Target: phage head-tail adaptor from Mahella australiensis, sequence: MYWVVKAMDAIDAMIAATNNLIAENPSKISIHRTEYIEDENGGRKKVEITLPPFSGRLVPSAAKPQMVRDEAGGLVRASWTLIAPPEADIRVGSDVEDTFIVNGQTFKVVGVIYRKWHDQAYAIHAEAEVML
Starting binder, an antibody Fv with heavy and light chains, each numbered sequentially from its own first residue: VH: QVQLQQSDAELVKPGASVKISCKASGYDIFFEFMHWVKQKPEQGLEWIGYIVPLADLTKYNEKFKGKATLTADKSSSTAYMQLNSLTSEDSAVYFCKMEDGHYWGQGTTLTVSS VL: DIVMTQSQKFMSTSLGNRVSVTCKASQNVDDELAWFQQKPGQSPKTLIYSASNRASGVPDRFTGSGSGTDFTLTINNVQSEDLAEYFCQQSYSEPFTFGGGTKLEIK

A model of the two together, with the target as the first chain:
Amino acid sequence: MYWVVKAMDAIDAMIAATNNLIAENPSKISIHRTEYIEDENGGRKKVEITLPPFSGRLVPSAAKPQMVRDEAGGLVRASWTLIAPPEADIRVGSDVEDTFIVNGQTFKVVGVIYRKWHDQAYAIHAEAEVML
Amino acid sequence: QVQLQQSDAELVKPGASVKISCKASGYDIFFEFMHWVKQKPEQGLEWIGYIVPLADLTKYNEKFKGKATLTADKSSSTAYMQLNSLTSEDSAVYFCKMEDGHYWGQGTTLTVSS
Amino acid sequence: DIVMTQSQKFMSTSLGNRVSVTCKASQNVDDELAWFQQKPGQSPKTLIYSASNRASGVPDRFTGSGSGTDFTLTINNVQSEDLAEYFCQQSYSEPFTFGGGTKLEIK
Repeated sequence: MYWVVKAMDAIDAMIAATNNLIAENPSKISIHRTEYIEDENGGRKKVEITLPPFSGRLVPSAAKPQMVRDEAGGLVRASWTLIAPPEADIRVGSDVEDTFIVNGQTFKVVGVIYRKWHDQAYAIHAEAEVML
Repeated sequence: QVQLQQSDAELVKPGASVKISCKASGYDIFFEFMHWVKQKPEQGLEWIGYIVPLADLTKYNEKFKGKATLTADKSSSTAYMQLNSLTSEDSAVYFCKMEDGHYWGQGTTLTVSS
Repeated sequence: DIVMTQSQKFMSTSLGNRVSVTCKASQNVDDELAWFQQKPGQSPKTLIYSASNRASGVPDRFTGSGSGTDFTLTINNVQSEDLAEYFCQQSYSEPFTFGGGTKLEIK
């Protein structure tokens, strides 16, 4: 389609824009994943892994500007958005718990939104809450 | 509960300019493809263009280059379309539309009359 | 520009019937085709995206089919609230052009 401006031509620009946004204030994110799976005997076992790191950007959540008190009694923002490249492996579900640490604080992933253009993701917005 | 609230109807004279707003509530337009669409009776719908603030990307239907200018204000989550050098051919209803979730604004009627 | 043609400008039907609205692209648009419903005095509402996917909240009596150049919106069990104009739009290549619309009347 070298003479036609296809809608998909924007996807590479959007991925690059996401990576540039992350690079302005990056955090190294290592997802710690806890899964509960059924073993061969019908019981449950806990499987924990740490995924390869990726560069992400943690910002206050625009959708939920809630404040909570930390152990020292100070007010901190409870809800955050982790902006990640579209290839990052971030999950939420009843049998999976994804967490990560930024600046000594542990965050739990509570939602995952893919930002898409014509069914192709150009960013992940993972909603996260501070674990106290 | 995303809502796109557009500015009120405008009655203007030929040669003037107008700036139509589209305020998003419930979503951050910084990451959105925000489209603009023109509707005239009996001439149907025309795609004007889109803006994506994240990529600093603005695309226009060639027919509207020089007529329309798309901008956005991240802090107020508001997209804007400015129409210049107005003529009676610009009299129409104008819609904003979010790509994600398929939300439409309520429309802004522009009437250009001497 | 890709020209989107809705050959029937007007259609009439009765409650409970099945109707099909057609849309033809002047060149291949893959499945990058959306259908919109516009009731008198209202903004458009997206019914179908990507040729066959229903938007959230759209009744399952609305179905989209086709790919490439020939597309169909089928409305089963037509209800009185389906009185509207129906438009297609391709989003395969810029500019993202609309069909001319089909007005559905219910007898």
Every structure and every binding outcome described here is a computed estimate, and only experiments could confirm any of them.

Q: Heavy Leu54 sits in CDR-H2. Taking the starting design as the baseline, does heavy L54R reduce the binder's affinity for the target?

A: Yes, affinity is predicted to decrease, and by a large margin. In the baseline, heavy Leu54 packs against the target's Met14, Ala17, Leu21 and Tyr122, a mostly greasy patch. With arginine there, the model no longer places the complex with confidence, so no new contacts can be read. A likely reason is that a positive charge is costly to bury among nonpolar side chains. The baseline remains the starting design.

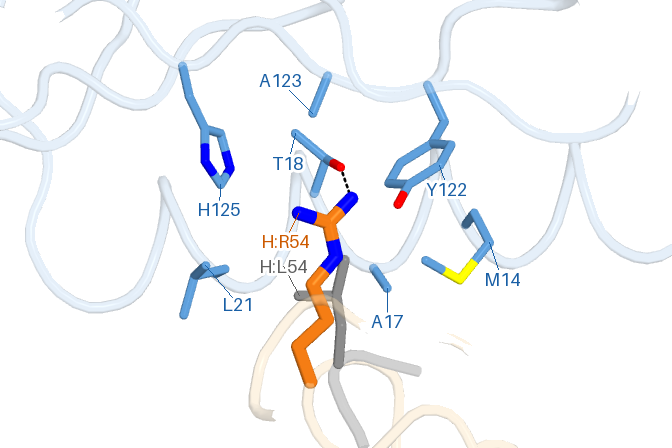
Heavy L54R in close-up, with the old side chain in gray, the new one in orange and target residues, including Met14, Ala17, Leu21 and Tyr122, in blue. Only one of the repeated predictions is pictured each time, with dashes for its possible hydrogen bonds; only those that persist from model to model count as bonds in the text.

Q: Report the expected binding outcome of heavy L54F/light S93Y relative to the baseline. The first change is in CDR-H2, the second in CDR-L3.

A: Likely improved relative to the baseline. Heavy Phe54 still packs on the target's Met14, Ala17 and Tyr122, though it gives up Leu21. Light Ser93 only grazes target residues 4 to 7, whereas light Tyr93 packs firmly on Val4 and Lys6. Elsewhere, heavy His35 loses its contact with the target's Trp117. The larger aromatic surfaces may account for the gain, but the two changes arrive together, so neither can be credited alone. Both are carried forward, and this variant becomes the baseline.

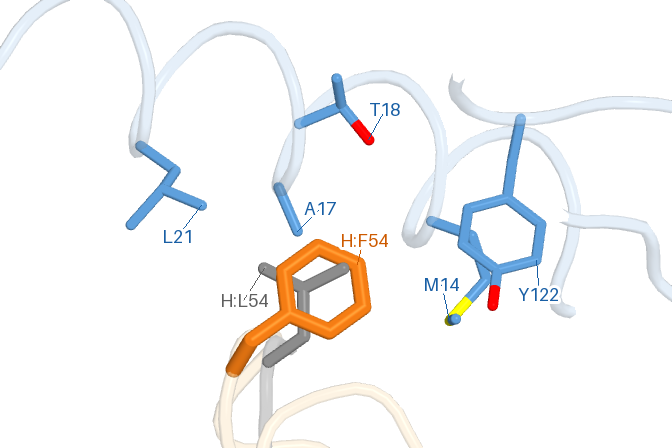
Heavy L54F in close-up, beside the target's Met14, Ala17, Leu21 and Tyr122.

Q: Heavy Tyr50 lies in CDR-H2. I would be grateful to learn whether the heavy Y50R variant is expected to keep, gain or lose binding to the target.

A: It is likely to lose binding. Heavy Tyr50 packs on the target's Trp117; heavy Arg50 makes only slight contact with Trp117 and Ala10. Some neighbors adjust: heavy Leu57 reaches the target's Ala13, light Tyr93 reaches Val5, and light Glu94 moves its packing from Val5 to Ala7. These gains don't appear to compensate. The probable cause is the exchange of an aromatic ring, well suited to tryptophan, for a charged chain. The baseline keeps heavy Tyr50.

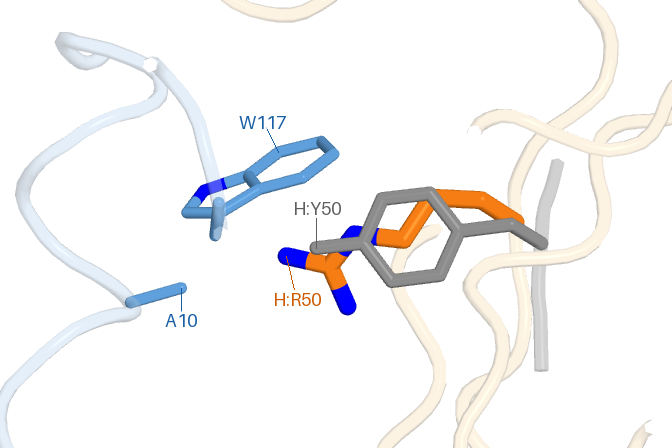
Heavy Y50R in close-up, beside the target's Ala10 and Trp117.

Q: Is light Y92N, a change in CDR-L3, likely to strengthen binding?

A: No, it is probably neutral. In the baseline, light Tyr92 packs on the target's Lys6 and hydrogen-bonds to it, while its backbone pairs with the backbone of Ala7. Asparagine loses both interactions with Lys6 but keeps the backbone pairing. One reading is that the retained backbone bond matters more here than the side chain does. The change is not carried forward, so light Tyr92 stays.

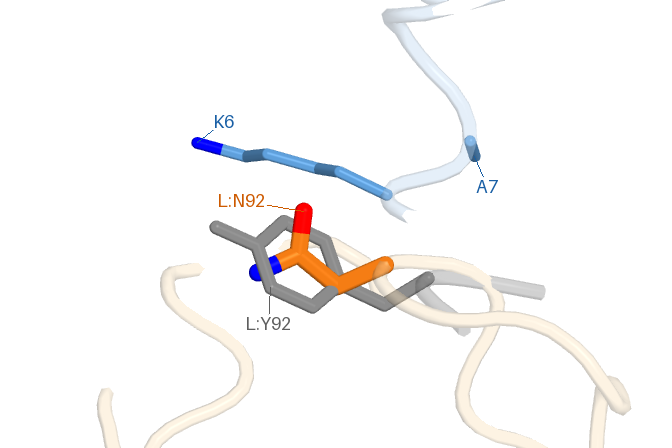
Light Y92N in close-up, beside the target's Lys6 and Ala7.

Q: Heavy Tyr27 is in CDR-H1. Would it be possible for you to tell me how binding shifts, if at all, with the heavy Y27M variant of this binder?

A: By prediction, it doesn't shift appreciably. Heavy Tyr27 makes a hydrogen bond to the target's Arg115, and heavy Met27 has no lasting contact with the target at all. Methionine cannot replace that polar interaction, yet the predicted cost is negligible, which suggests that the bond contributes little. The baseline is unchanged and retains heavy Tyr27.

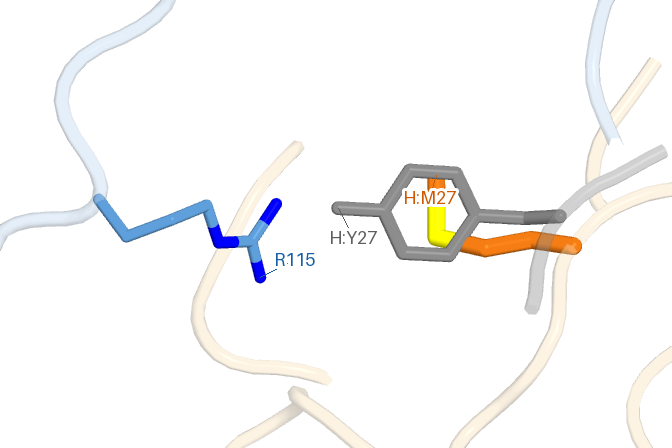
Heavy Y27M in close-up, beside the target's Arg115.

Q: Back in CDR-H2, does heavy Y50E reduce the binder's affinity for the target?

A: Yes, affinity is predicted to decrease, this time greatly. The baseline's heavy Tyr50 packs on the target's Trp117. With glutamate in its place, the model finds no arrangement it can trust, so the fate of that contact is unknown. As with arginine at this position, a charged side chain is probably a poor substitute for an aromatic one facing tryptophan. Heavy Tyr50 stays in the baseline.

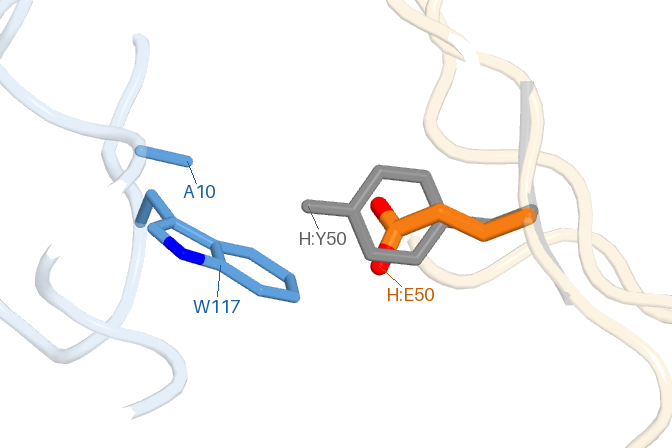
Heavy Y50E in close-up, with the variant laid onto the earlier design's pose, beside the target's Ala10 and Trp117.

Q: Report the expected binding outcome of heavy F33E/light E32Y relative to the baseline. These changes fall in CDR-H1 and CDR-L1.

A: Likely impaired relative to the baseline, and severely. Heavy Phe33 packs on the target's Met14, Trp117 and Tyr122; heavy Glu33 keeps only Trp117. Light Glu32 both hydrogen-bonds to and packs on the target's His118, and light Tyr32 keeps just the packing. The whole binding pose also moves, costing heavy Tyr27 its bond to Arg115, heavy Glu99 its contact with Trp117, and light Tyr92 its backbone pairing with Ala7. Placing a charge among nonpolar neighbors at heavy 33 may be part of the problem, but the paired changes can't be separated. Neither is kept.

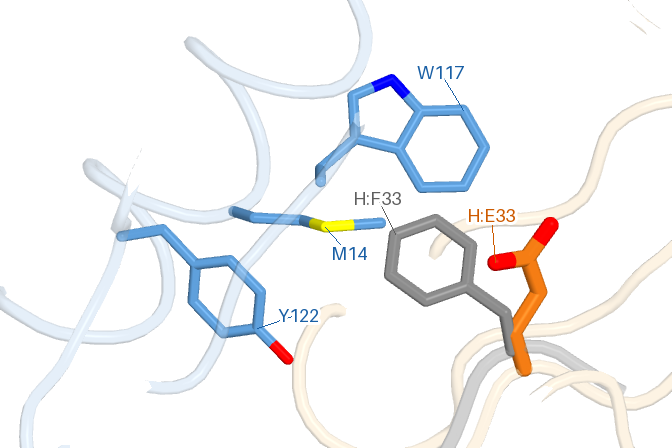
Heavy F33E in close-up, beside the target's Met14, Trp117 and Tyr122.

Q: Heavy Val52 is another CDR-H2 residue. I would be grateful to learn whether the heavy V52W variant is expected to keep, gain or lose binding to the target.

A: It is likely to lose binding, and a lot of it. Taken alone, the new side chain looks productive: heavy Val52 touches only the target's Met14, while heavy Trp52 packs on Met14, Ala17 and Tyr122. But heavy Phe54 loses Met14 and Tyr122, picking up Leu21 instead, and heavy Tyr27 loses its bond to Arg115. Tryptophan is probably too bulky here, taking space that heavy Phe54 had used. The baseline keeps heavy Val52.

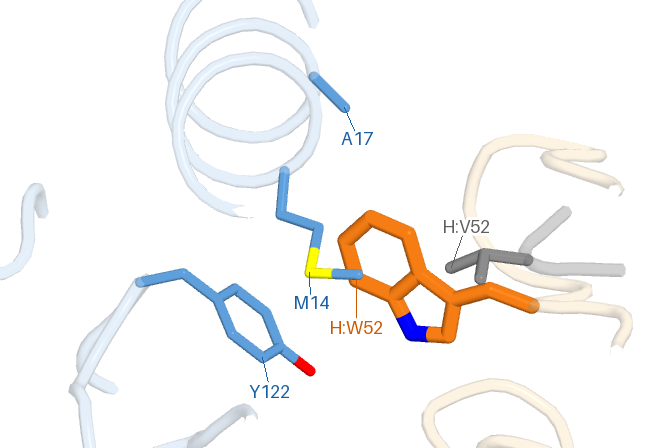
Heavy V52W in close-up, beside the target's Met14, Ala17 and Tyr122.

Q: Is heavy F31A/F33Y, a pair of changes in CDR-H1, likely to strengthen binding?

A: No, it probably weakens it, and strongly. In the baseline, heavy Phe31 packs on the target's Leu21, Ile83 and His125, and its backbone hydrogen-bonds to Arg115. Heavy Phe33 packs on Met14, Trp117 and Tyr122. The variant has no confidently modelled pose, so its own contacts can't be described. Alanine removes a large nonpolar surface at position 31, which plausibly hurts, though the share due to tyrosine at 33 is unresolved. Both phenylalanines stay.

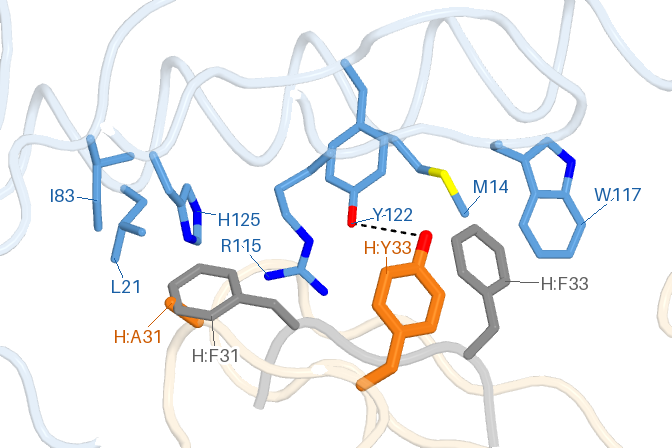
Heavy F31A/F33Y in close-up, beside target residues that include Met14, Leu21, Ile83, Trp117, Tyr122 and His125.

Q: Would it be possible for you to tell me how binding shifts, if at all, with the heavy A55F/L57Y variant of this binder? Both changes are in CDR-H2.

A: It is predicted to shift downward, by a wide margin. Heavy Ala55 and Leu57 each make only light contact in the baseline. Their replacements pack more fully: heavy Phe55 on the target's Met14 and Ala17, and heavy Tyr57 on Ala10, Ala13 and Met14. Heavy His35 also gains Trp117. Meanwhile, heavy Phe54 loses Met14, Ala17 and Tyr122 and gains only Leu21. The added bulk may be crowding out heavy Phe54, but which change is responsible remains open. Neither goes forward.

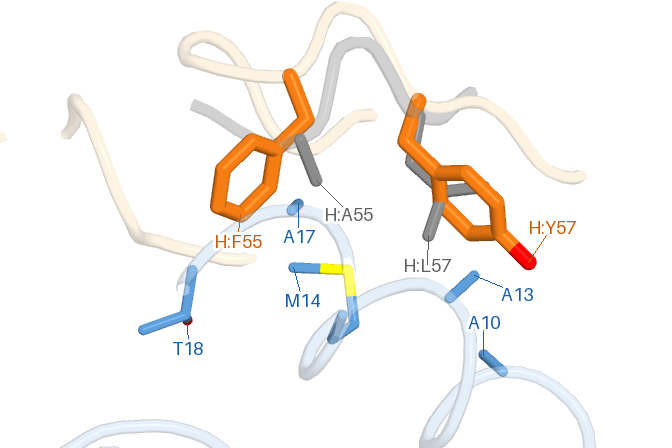
Heavy A55F/L57Y in close-up, beside the target's Ala10, Ala13, Met14, Ala17 and Thr18.

Q: Does heavy V52L, in CDR-H2, reduce the binder's affinity for the target?

A: No, affinity is predicted to increase. Heavy Leu52 packs on the target's Met14, just as valine does, and heavy Leu57 now packs there too. There are losses: heavy Tyr27 no longer bonds to Arg115, heavy Phe54 leaves Met14, and heavy Glu99 leaves Trp117. The contact list alone doesn't explain the gain; perhaps leucine fills the space near Met14 a little better without tryptophan's bulk. Heavy Leu52 is carried forward in a new baseline.

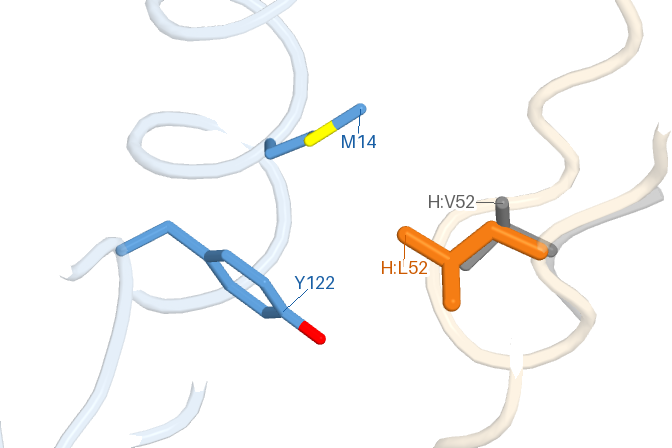
Heavy V52L in close-up, beside the target's Met14 and Tyr122.

Q: Report the expected binding outcome of heavy A55G/L57V relative to the baseline, again with both changes in CDR-H2.

A: Likely impaired relative to the baseline, by a large amount. Heavy Gly55 grazes the target's Ala17 much as alanine does, but heavy Val57 loses the packing on Met14 that leucine provides. New contacts appear elsewhere: heavy Phe30 with Leu21, the backbone of heavy Phe31 with Tyr122, and heavy Phe54 with Thr18. They don't rescue the prediction. Valine's shorter side chain may explain the lost contact, but the pair leaves each change's share unknown. Heavy Ala55 and Leu57 stay.

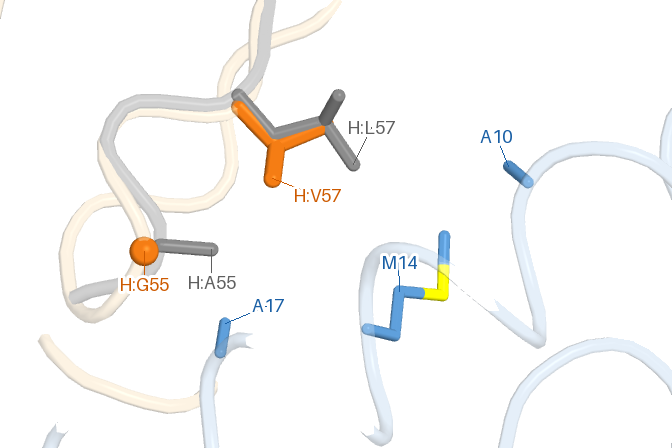
Heavy A55G/L57V in close-up, beside the target's Ala10, Met14 and Ala17.

Q: I would be grateful to learn whether the heavy F33M variant, changed in CDR-H1, is expected to keep, gain or lose binding to the target.

A: It is likely to gain binding. Heavy Phe33 packs on the target's Met14, Trp117 and Tyr122, while heavy Met33 holds only Trp117. Other contacts appear: heavy Phe31 with Ile83, heavy Glu99 with Trp117, and a hydrogen bond from the backbone of light Ser91 to His118. Methionine is nonpolar and flexible, so it may let its neighbors settle better, though that is only a guess. Heavy Met33 joins the baseline.

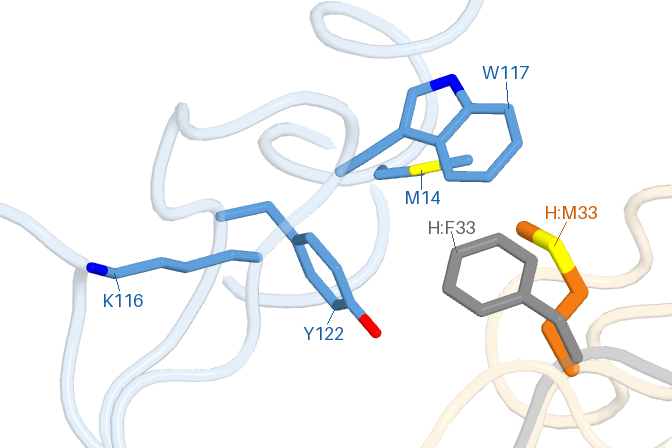
Heavy F33M in close-up, beside the target's Met14, Lys116, Trp117 and Tyr122.

Q: Is heavy F54Q, in CDR-H2, likely to strengthen binding?

A: No, it probably weakens it, and substantially. Heavy Phe54 packs on the target's Ala17, Thr18 and Tyr122. Heavy Gln54 trades all of that for one hydrogen bond to Thr18. Heavy Met33 gains Met14 and heavy Leu52 gains Tyr122, without making up the difference. A polar side chain is likely a poor match for this largely nonpolar patch. The baseline keeps heavy Phe54.

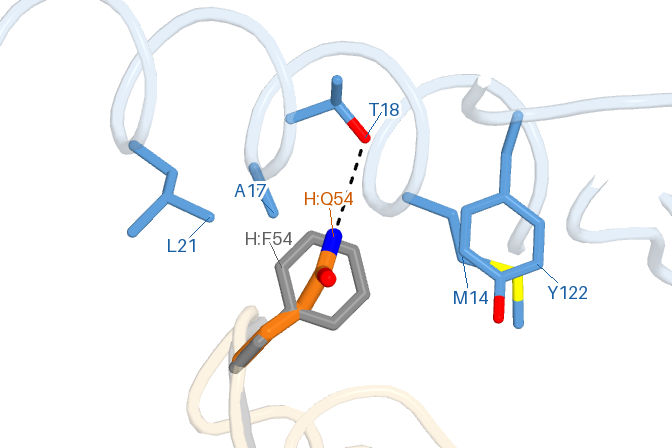
Heavy F54Q in close-up, beside the target's Met14, Ala17, Thr18, Leu21 and Tyr122.

The last baseline is the best design overall, predicted to bind far better than the starting one. It carries heavy F33M, V52L and L54F, plus light S93Y: VH: QVQLQQSDAELVKPGASVKISCKASGYDIFFEMMHWVKQKPEQGLEWIGYILPFADLTKYNEKFKGKATLTADKSSSTAYMQLNSLTSEDSAVYFCKMEDGHYWGQGTTLTVSS VL: DIVMTQSQKFMSTSLGNRVSVTCKASQNVDDELAWFQQKPGQSPKTLIYSASNRASGVPDRFTGSGSGTDFTLTINNVQSEDLAEYFCQQSYYEPFTFGGGTKLEIK

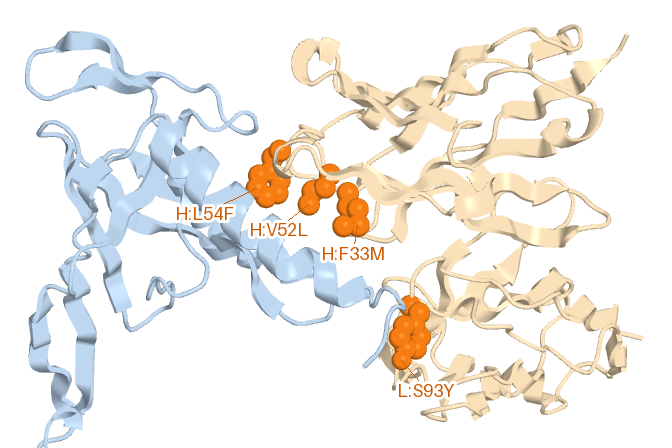
The whole final complex, with the target in pale blue, the binder in pale orange and the side chains that differ from the start as orange spheres.

Q: What, then, does this target want from a binder?

A: The predictions favor a nonpolar heavy-chain surface against the target's Met14, Ala17, Leu21, Tyr122 and Trp117. Heavy 54 calls for a nonpolar side chain: leucine and phenylalanine serve, while arginine and glutamine fail badly. Heavy 50 favors tyrosine against Trp117 over either charge tried. Heavy 52 suits a mid-sized nonpolar residue, with leucine ahead of valine and tryptophan far behind. At heavy 33, methionine does better than phenylalanine; glutamate and tyrosine appear only in failing pairs, so their own effects are uncertain. The same caution covers heavy Phe31, Ala55 and Leu57, which are best left alone until tested singly.

Around this core, heavy Glu32 and Asp100 form modelled salt bridges with the target's Arg115, and light Glu32 bonds to His118. These acidic residues look worth keeping, although none is tested alone. Light Tyr93 packs on Val4 and Lys6, but its benefit is tied to heavy L54F. Light 92 and heavy 27 seem tolerant, each having accepted one change at little predicted cost. Above all, avoid charge or bulk that disturbs the heavy-chain core, and don't judge a change only by the contacts it adds: heavy Trp52 gains several, yet the predicted binding falls.